The target is a bacterial MerR family transcriptional regulator, possibly a single domain of it: MDKSKEPVYLISVTARLLGVHPRTLRIYEEWGLVTPKRIGNRRFYSEEDLEKLRLITCLTSKVGMSLAGVKLILRLEEELSSQDMGDVFIDILKEILENF

The starting binder is a nanobody: QVQLVESGGGSVQAGGSLRLSCAASGVTSSINAMGWFRQAPGKQREFVAAIRSKSGITYYADSVKGRFTITRDNAKNTMYLQMDSLKPEDTAVYYCNAYARKGYLSFADYWGQGTQVTVSS

In silico complex, binder last:
Amino acid sequence: MDKSKEPVYLISVTARLLGVHPRTLRIYEEWGLVTPKRIGNRRFYSEEDLEKLRLITCLTSKVGMSLAGVKLILRLEEELSSQDMGDVFIDILKEILENF
Amino acid sequence: QVQLVESGGGSVQAGGSLRLSCAASGVTSSINAMGWFRQAPGKQREFVAAIRSKSGITYYADSVKGRFTITRDNAKNTMYLQMDSLKPEDTAVYYCNAYARKGYLSFADYWGQGTQVTVSS
């Protein structure tokens, strides 16, 4: 079992860990950027979701990227990962962001 | 999150052949590439061969090109190294390696325990 995908964090905890308002996470969900698991009437995020959210917040805050731009970046990652190139994409993206 | 088990090592005369196997288990869908490294006594671990999981693109160290062939059976999550025209210089412990996604932003190497290959002159 891949524990990084287990829904562990409530939206309020996730927002605090990221330094954002919970409404921001709901907006990300509405944009289809990260979709939490719903258990009852509550939203839960996984460790993998948190890593993805950290990238999203870096792109919006550090780069000033629109959510449409972020969606494009996440779609590129998805497509390259489907071709076993996710490692190359993430390494390059991290290097670019470090120099931004 | 990925476990690797090598088999097929042993002793052989120069010019002979051996076939190594590496079975992967655990979160095998996370594996982007698998490969073989080797370490002779008193030397650094060195790259031998690798294969990308989906594209099937292969890479070989110059010292083994034309003599070794790496293949993968995706259905069995098993990688093979066919070693032909073996030389005493190929004597080493051979390690299976997998390069796999650990998290959304991170990748890691996973290693087997190693299998001994001994080539007598």
């Amino acid at each position: 079992m891949d524990k990084s995908k287990e829904p562990v964090y409530l939206i309020s905890v996730t927002a605090r860990l990221l330094g954002v308002h919970p409404r921001t996470l709901r907006i990300y969900e509405e944009w289809g950027l990260v979709t939490p698991k719903r258990i009852g009437n509550r939203r839960f995020y996984s460790e993998e979701d948190l890593e993805k959210l950290r990238l999203i917040t870096c792109l919006t805050s550090k780069v000033g990227m629109s959510l449409a731009g972020v969606k494009l970046i996440l779609r590129l990652e998805e497509e390259l990962s489907s071709q076993d190139m996710g490692d190359v994409f993430i390494d390059i993206l991290k290097e670019i962001l470090e120099n931004f | 999150q990925v476990q690797l088990v090598e088999s097929g090592g042993g002793s052989v005369q120069a010019g002979g052949s051996l076939r190594l196997s590496c079975a992967a288990s655990g979160v095998t869908s996370s594996i982007n590439a698998m490969g073989w490294f080797r370490q002779a006594p008193g030397k650094q671990r060195e790259f031998v061969a690798a294969i990308r999981s989906k594209s099937g693109i292969t890479y070989y160290a110059d010292s083994v090109k034309g003599r070794f062939t790496i293949t993968r059976d995706n259905a069995k999550n098993t990688m093979y190294l066919q070693m032909d025209s073996l030389k005493p210089e190929d004597t080493a412990v051979y390690y299976c390696n997998a390069y796999a996604r650990k998290g959304y932003l991170s990748f890691a190497d996973y290693w087997g325990q190693g299998t001994q290959v001994t080539v007598s002159s």

The site is mostly helical. It includes the target's acidic Glu51, Glu77, Asp87 and Asp91, its nonpolar Leu55 and Ile90, and its loop residue Asp84. At the start, the binder's CDR1 and CDR2 loops meet target Asp84 and Asp87, while CDR3 lies across the helices. Residues are numbered sequentially along each chain, not by an antibody scheme. All structures and outcomes here come from computational prediction, and none has been measured.

Round 1. What happens when the starting binder takes N32A in CDR1, S55E in CDR2 and S106L in CDR3?

Result: The calculation strongly disfavors the variant, so the starting design remains the incumbent, the best so far. Binder Asn32 originally hydrogen-bonds to target Asp87, the binder's Ser55 backbone bonds to target Asp84, and its Ser106 makes little contact. The variant has no reliable placement on the target. Losing a bond and bringing glutamate near an aspartate could both hurt, but neither is tested alone.

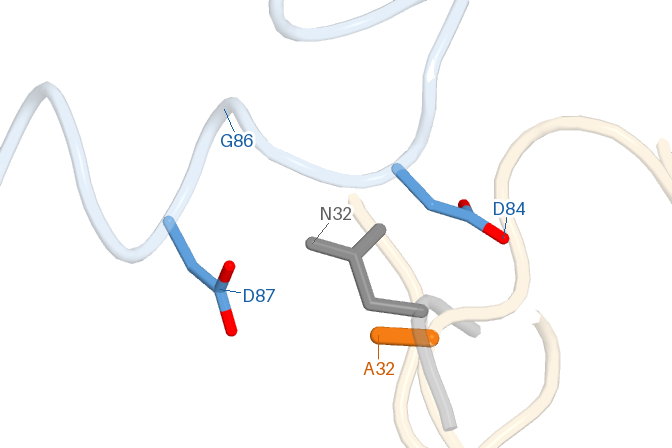
N32A beside target Asp84, Gly86 and Asp87, with the old side chain gray, the new one orange and target residues blue. Here and below, any dashes link polar atoms that lie close in one sampled model; the text goes by what most predictions agree on, which may be fewer bonds.

Round 2. How does the binder fare with R52H in CDR2 and Y99K and F107N in CDR3?

Result: This set is heavily disfavored. In the incumbent, Arg52 forms a salt bridge with target Asp87, binder Tyr99 rests against that same aspartate, and binder Phe107 covers target Gly86, Asp87 and Ile90. The variant's position is too uncertain to read, though losing a charge pair and a broad nonpolar surface together is a plausible cause.

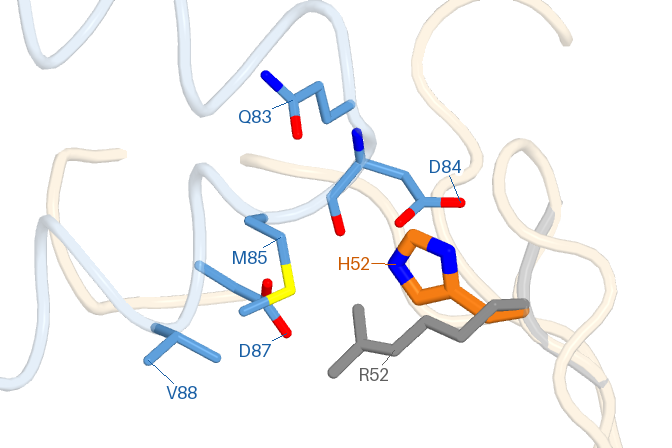
R52H, overlaid on the earlier design's pose, near target Asp84, Met85 and Asp87.

Round 3. What do G103N, S106T and F107Y, all in CDR3, do?

Result: The calculation favors them, and all three enter the incumbent. Where binder Gly103 only grazes target Glu51, the asparagine packs against it and hydrogen-bonds both to it and to the backbone of target Glu48. Binder Tyr107 gives up packing against target Ile90 but bonds to the backbone of target Asp87. The binder's Thr106 stays peripheral, and its Ser55 loses the backbone bond to target Asp84. The new hydrogen bonds may explain the gain, though the credit cannot be divided.

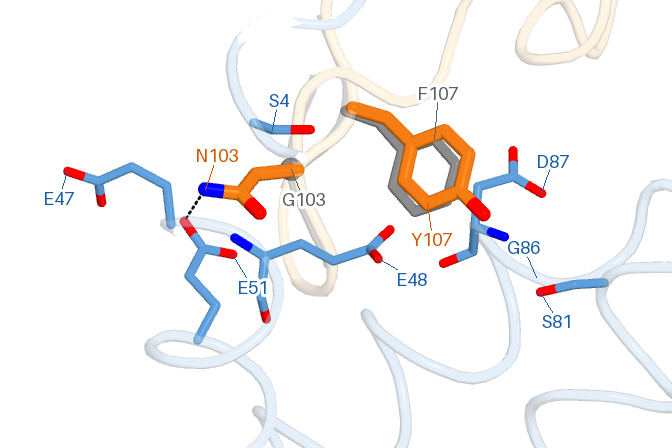
F107Y and G103N with target Glu48, Glu51, Gly86 and Asp87.

Round 4. What follows from S53T in CDR2 with Y104F and T106F in CDR3?

Result: The variant is disfavored by a wide margin. The incumbent's Tyr104 lies against target Glu51, Lys52 and Glu77, whereas its Ser53 and Thr106 hardly reach the target. The mutations remove the ring's hydroxyl and add bulk at those two marginal positions. No dependable complex emerges to show which change matters.

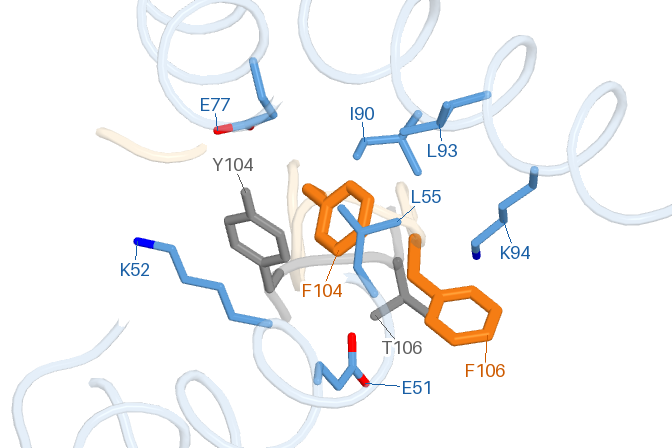
Y104F and T106F, superimposed on the earlier pose, with target Glu51, Lys52, Glu77 and Lys94.

Round 5. How do the CDR3 mutations Y104F, L105V and Y107W compare with the incumbent?

Result: They are strongly disfavored. Binder Leu105 normally touches target Glu51, Leu55, Ile90 and Lys94. A shorter valine might not span that patch, and tryptophan at binder position 107 might disturb the bond to the target's Asp87 backbone. Both ideas are conjecture, since the variant cannot be placed with confidence.

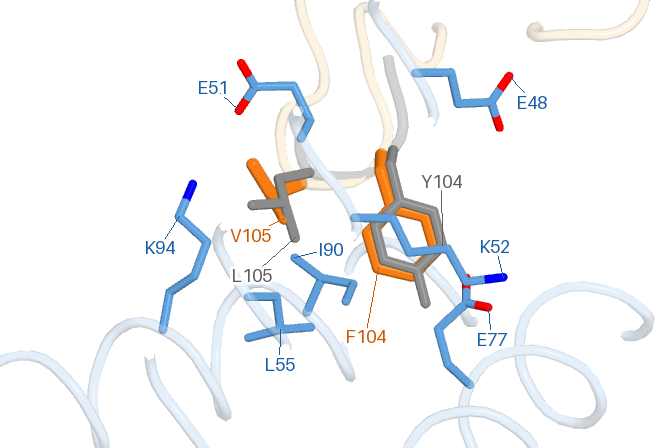
Y104F and L105V among target Glu51, Leu55, Glu77 and Ile90.

Round 6. What does Y99R in CDR3 do alone?

Result: The calculation disfavors it. Binder Arg99 keeps the tyrosine's packing against target Asp87 and adds salt bridges to target Asp87 and Asp91. Elsewhere, the binder's Arg52 gains contact with target Met85 and its Tyr104 bonds to target Glu77. However, binder Arg101 and Asn103 lose their bonds to target Ser81 and the Glu48 backbone, respectively, and binder Val27 leaves target Asp2. These losses may outweigh the new charge pairs.

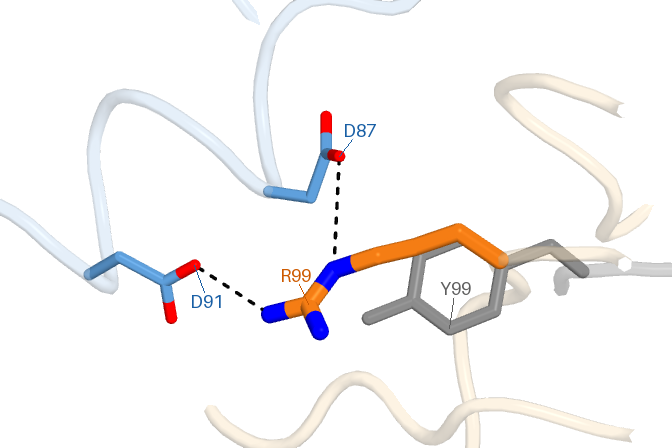
Y99R with target Asp87 and Asp91.

Round 7. What comes of V27T in CDR1, S55G in CDR2 and Y104F in CDR3?

Result: The combination is sharply disfavored. It makes binder position 27 more polar where it touches target Asp2, may loosen CDR2 near target Asp84, and removes the hydroxyl from the ring lying against target Glu77. With no trustworthy pose for the variant, the contacts do not explain the drop.

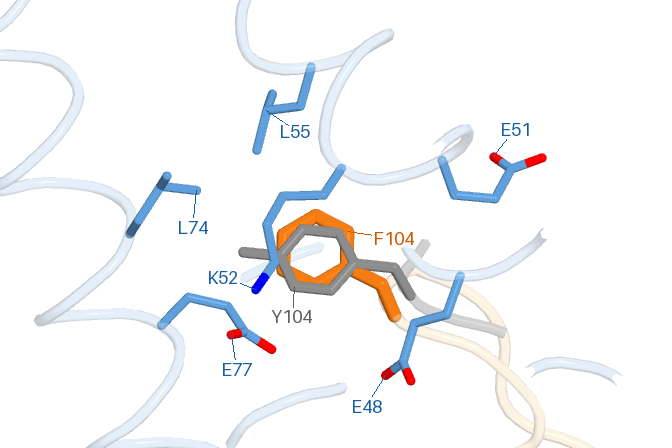
Y104F surrounded by target Glu51, Lys52, Leu55, Leu74 and Glu77.

Round 8. How does the single CDR1 mutation N32T fare?

Result: It is favored by the calculation and joins the incumbent. Binder Asn32 packs against target Asp84 and hydrogen-bonds to target Asp87, while the shorter, branched threonine only brushes them. The design improves even as contact is lost, so the contacts offer no clear reason.

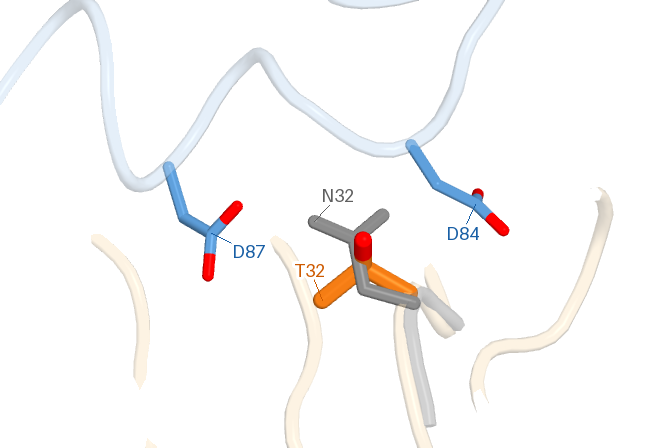
N32T next to target Asp84 and Asp87.

Round 9. With Thr32 in the binder, what is the effect of Y99R?

Result: The mutation is again disfavored. The arginine keeps the packing against target Asp87 and forms a salt bridge to it, and binder Thr32 settles against target Asp84. These gains leave the decline unexplained, but they show that a new charge pair need not improve a prediction.

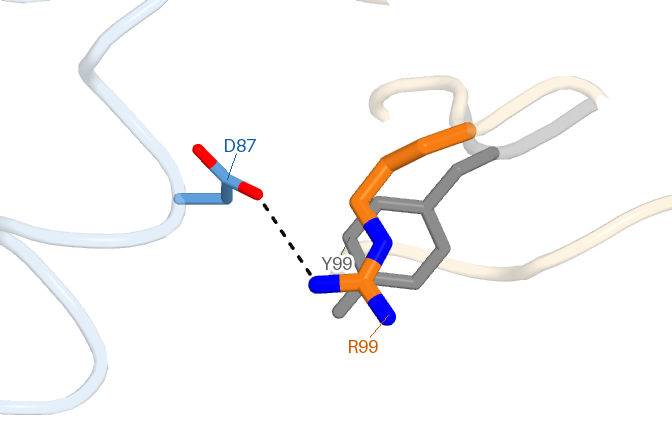
Y99R alongside target Asp87.

Round 10. What if R52Y in CDR2 accompanies Y99I and R101L in CDR3?

Result: The calculation heavily disfavors this trio. The incumbent's Arg52 pairs with target Asp87, and its Arg101 pairs with target Glu77 while hydrogen-bonding to target Ser81. The variant finds no convincing position. Neutral replacements cannot form those salt bridges, a likely cost on this acidic surface, although the ring lost at binder position 99 may also count.

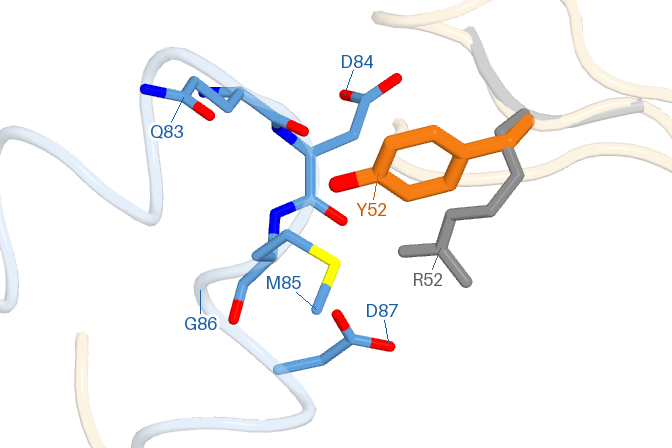
R52Y, laid over the earlier pose, with target Asp84, Met85 and Asp87.

Round 11. What happens when Y99R, Y104F and Y107M are combined in CDR3?

Result: The set is favored, and all three mutations carry forward. Binder Phe104 loses the tyrosine's hydrogen bond to target Glu77 but extends its packing to target Leu55 and Ile90. Flexible Met107 in the binder lies against target Asp87 and Ile90, giving up the tyrosine's bond to the target backbone. Binder Arg99 pairs with target Asp91 rather than touching target Asp87.

Elsewhere, the binder's Thr32 and Ser55 gain hydrogen bonds to target Asp87 and Asp84, respectively, while its Val27, Ser53 and Asn103 shed contacts. Better coverage of the nonpolar patch may drive the gain, but no mutation is isolated. Y99R and Y104F both appear in earlier disfavored variants, so the accompanying mutations evidently matter.

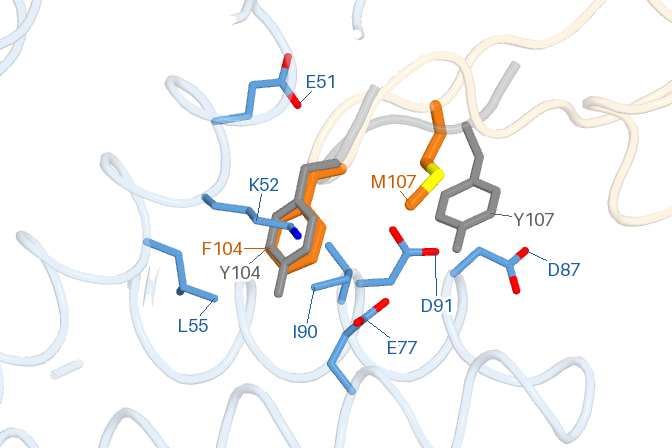
Y104F and Y107M with target Leu55, Glu77, Asp87 and Ile90.

Round 12. How does the design respond to F104W in CDR3?

Result: Tryptophan is strongly disfavored by the calculation. Binder Phe104 sits among target Glu51, Lys52, Leu55, Glu77 and Ile90, and this one replacement leaves no credible complex. The larger double ring may not fit the space that the phenyl ring fills.

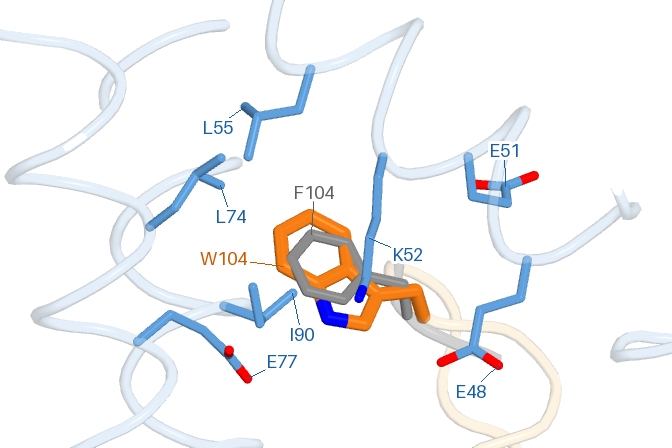
F104W amid target Glu51, Lys52, Leu55, Glu77 and Ile90.

Round 13. What do R101S, F104W and M107L do together in CDR3?

Result: They are disfavored by a large margin. Serine cannot reproduce the salt bridge from binder Arg101 to target Glu77, and leucine puts a branched chain where methionine meets target Asp87 and Ile90. The new contacts cannot be read reliably. Since F104W is so damaging alone, little can be concluded about its companions.

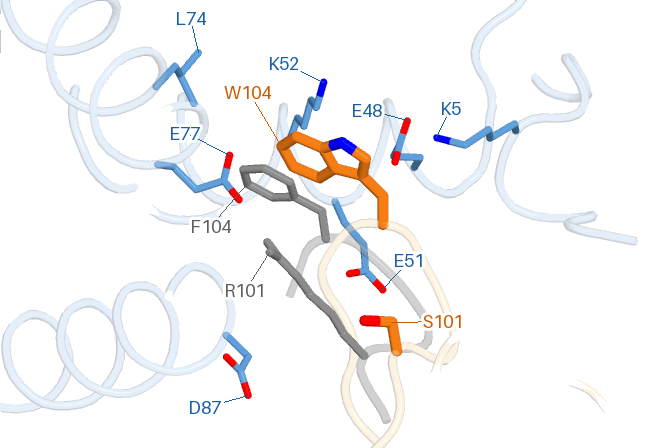
F104W and R101S, overlaid on the earlier pose, with target Glu51, Lys52, Glu77 and Asp87.

Round 14. What is the effect of L105N in CDR3?

Result: The calculation disfavors the asparagine. Binder position 105 keeps its backbone hydrogen bonds to target Glu51 and Lys94 and adds a bond to that glutamate's backbone, while binder Asn103 gains contact with target Glu48. What disappears is the packing against target Leu55 and Ile90, which suggests that nonpolar contact is worth more here than an added polar bond.

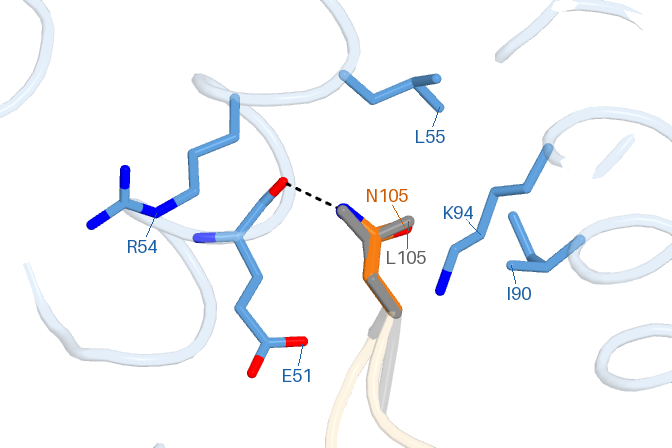
L105N with target Glu51, Leu55, Ile90 and Lys94.

Round 15. How do R52E and S53N in CDR2 fare alongside R99H in CDR3?

Result: The variant is sharply disfavored. In the incumbent, Arg52 forms salt bridges with target Asp84 and Asp87, binder Arg99 pairs with target Asp91, and binder Ser53 is marginal. Glutamate would face like charges, and histidine is mostly neutral. Poorer charge matching is a reasonable inference, though there is no reliable structure to check it against.

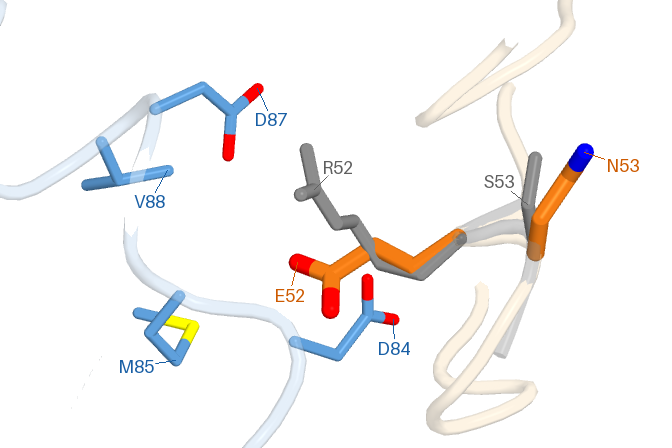
R52E and S53N, superimposed on the earlier pose, near target Asp84 and Asp87.

Round 16. What follows from T32Q, R52S and T106G, one in each CDR?

Result: The calculation strongly disfavors the set. The incumbent's Thr32 hydrogen-bonds to target Asp87, its Arg52 bridges target Asp84 and Asp87, and its Thr106 now bonds to target Glu51 through both backbone and side chain. Disturbing polar contacts on both sides of the site may be why the prediction settles on no clear arrangement.

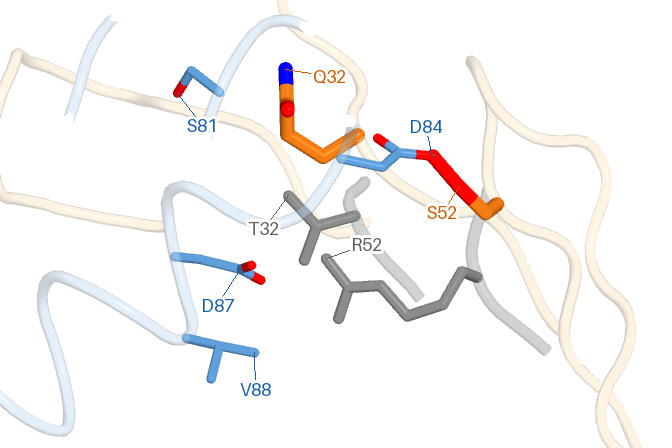
R52S and T32Q with target Ser81, Asp84 and Asp87.

Round 17. What happens when N103G, T106S and M107F restore three starting residues in CDR3?

Result: The reversal is heavily disfavored. Binder Gly103 and Ser106 merely skim target Glu51, losing the hydrogen bonds to it and to the target's Glu47 backbone. Binder Phe107 still covers target Asp87 and Ile90. The binder's Arg99 gains a salt bridge to target Asp87, but its Thr32 leaves that residue and its Arg52 loses the bridge to target Asp84. A thinner network around target Glu51 is a plausible cause, though the three mutations are not separated.

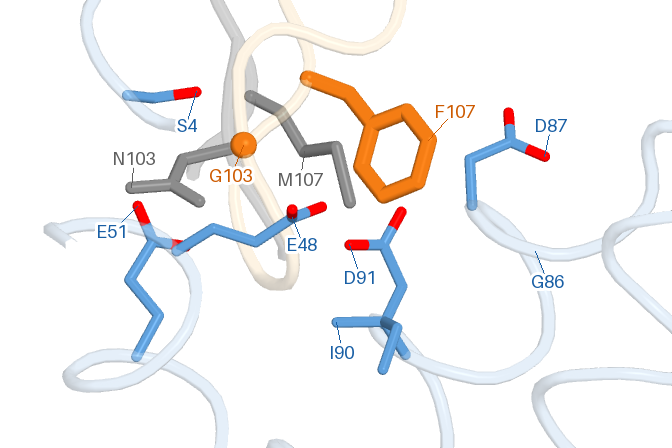
M107F and N103G with target Glu48, Glu51, Asp87 and Ile90.

Round 18. How does F104L in CDR3 compare with the incumbent?

Result: Leucine is strongly disfavored, and the incumbent stands. The variant yields no dependable pose. Leucine is nonpolar but smaller and not flat, so it may fail to span the surface that binder Phe104 covers, from target Glu51 and Lys52 to Glu77 and Ile90.

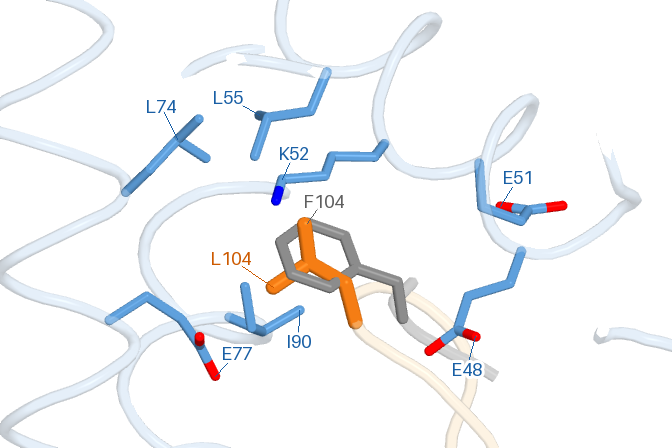
F104L among target Glu51, Lys52, Leu55, Glu77 and Ile90.

The best design overall comes from round 11. It carries N32T, Y99R, G103N, Y104F, S106T and F107M, has a confidently predicted interface, and is strongly favored over the start.

Its sequence is: QVQLVESGGGSVQAGGSLRLSCAASGVTSSITAMGWFRQAPGKQREFVAAIRSKSGITYYADSVKGRFTITRDNAKNTMYLQMDSLKPEDTAVYYCNARARKNFLTMADYWGQGTQVTVSS

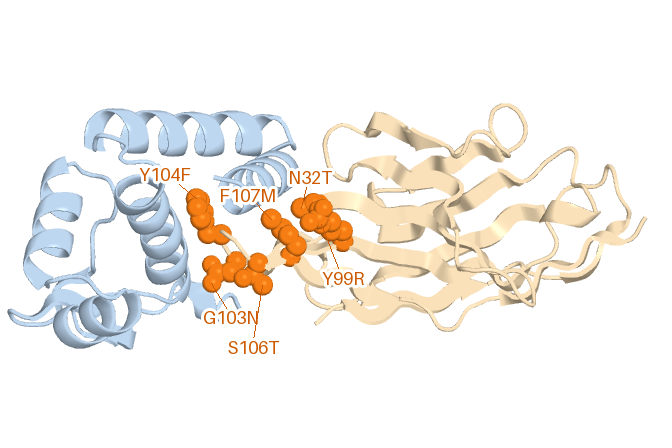
The whole final complex, with the target pale blue, the binder pale orange and side chains that differ from the start shown as orange spheres.

Against this target, the predictions favor a nonpolar CDR3 center surrounded by partners for acidic residues. Binder Phe104, Leu105 and Met107 together cover target Leu55 and Ile90. Single mutations give the clearest evidence here: position 104 prefers a phenyl ring to tryptophan or leucine, and position 105 prefers leucine to polar asparagine.

Around that center, the favored design places the small hydrogen-bonding side chains of its Asn103 and Thr106 at target Glu51, and prefers threonine to asparagine at its position 32. Its Arg52 pairs with target Asp84 and Asp87, and its Arg101 with target Glu77. Every variant replacing either arginine is strongly disfavored, although each carries other mutations too. Binder Arg99, paired with target Asp91, is favored only in combination with Y104F and Y107M.

The predictions argue against resizing the ring at binder position 104, uncovering the nonpolar patch, stripping the hydrogen bonds to target Glu51, placing acidic side chains near target Asp84 and Asp87, or assuming that an extra salt bridge will raise predicted affinity by itself.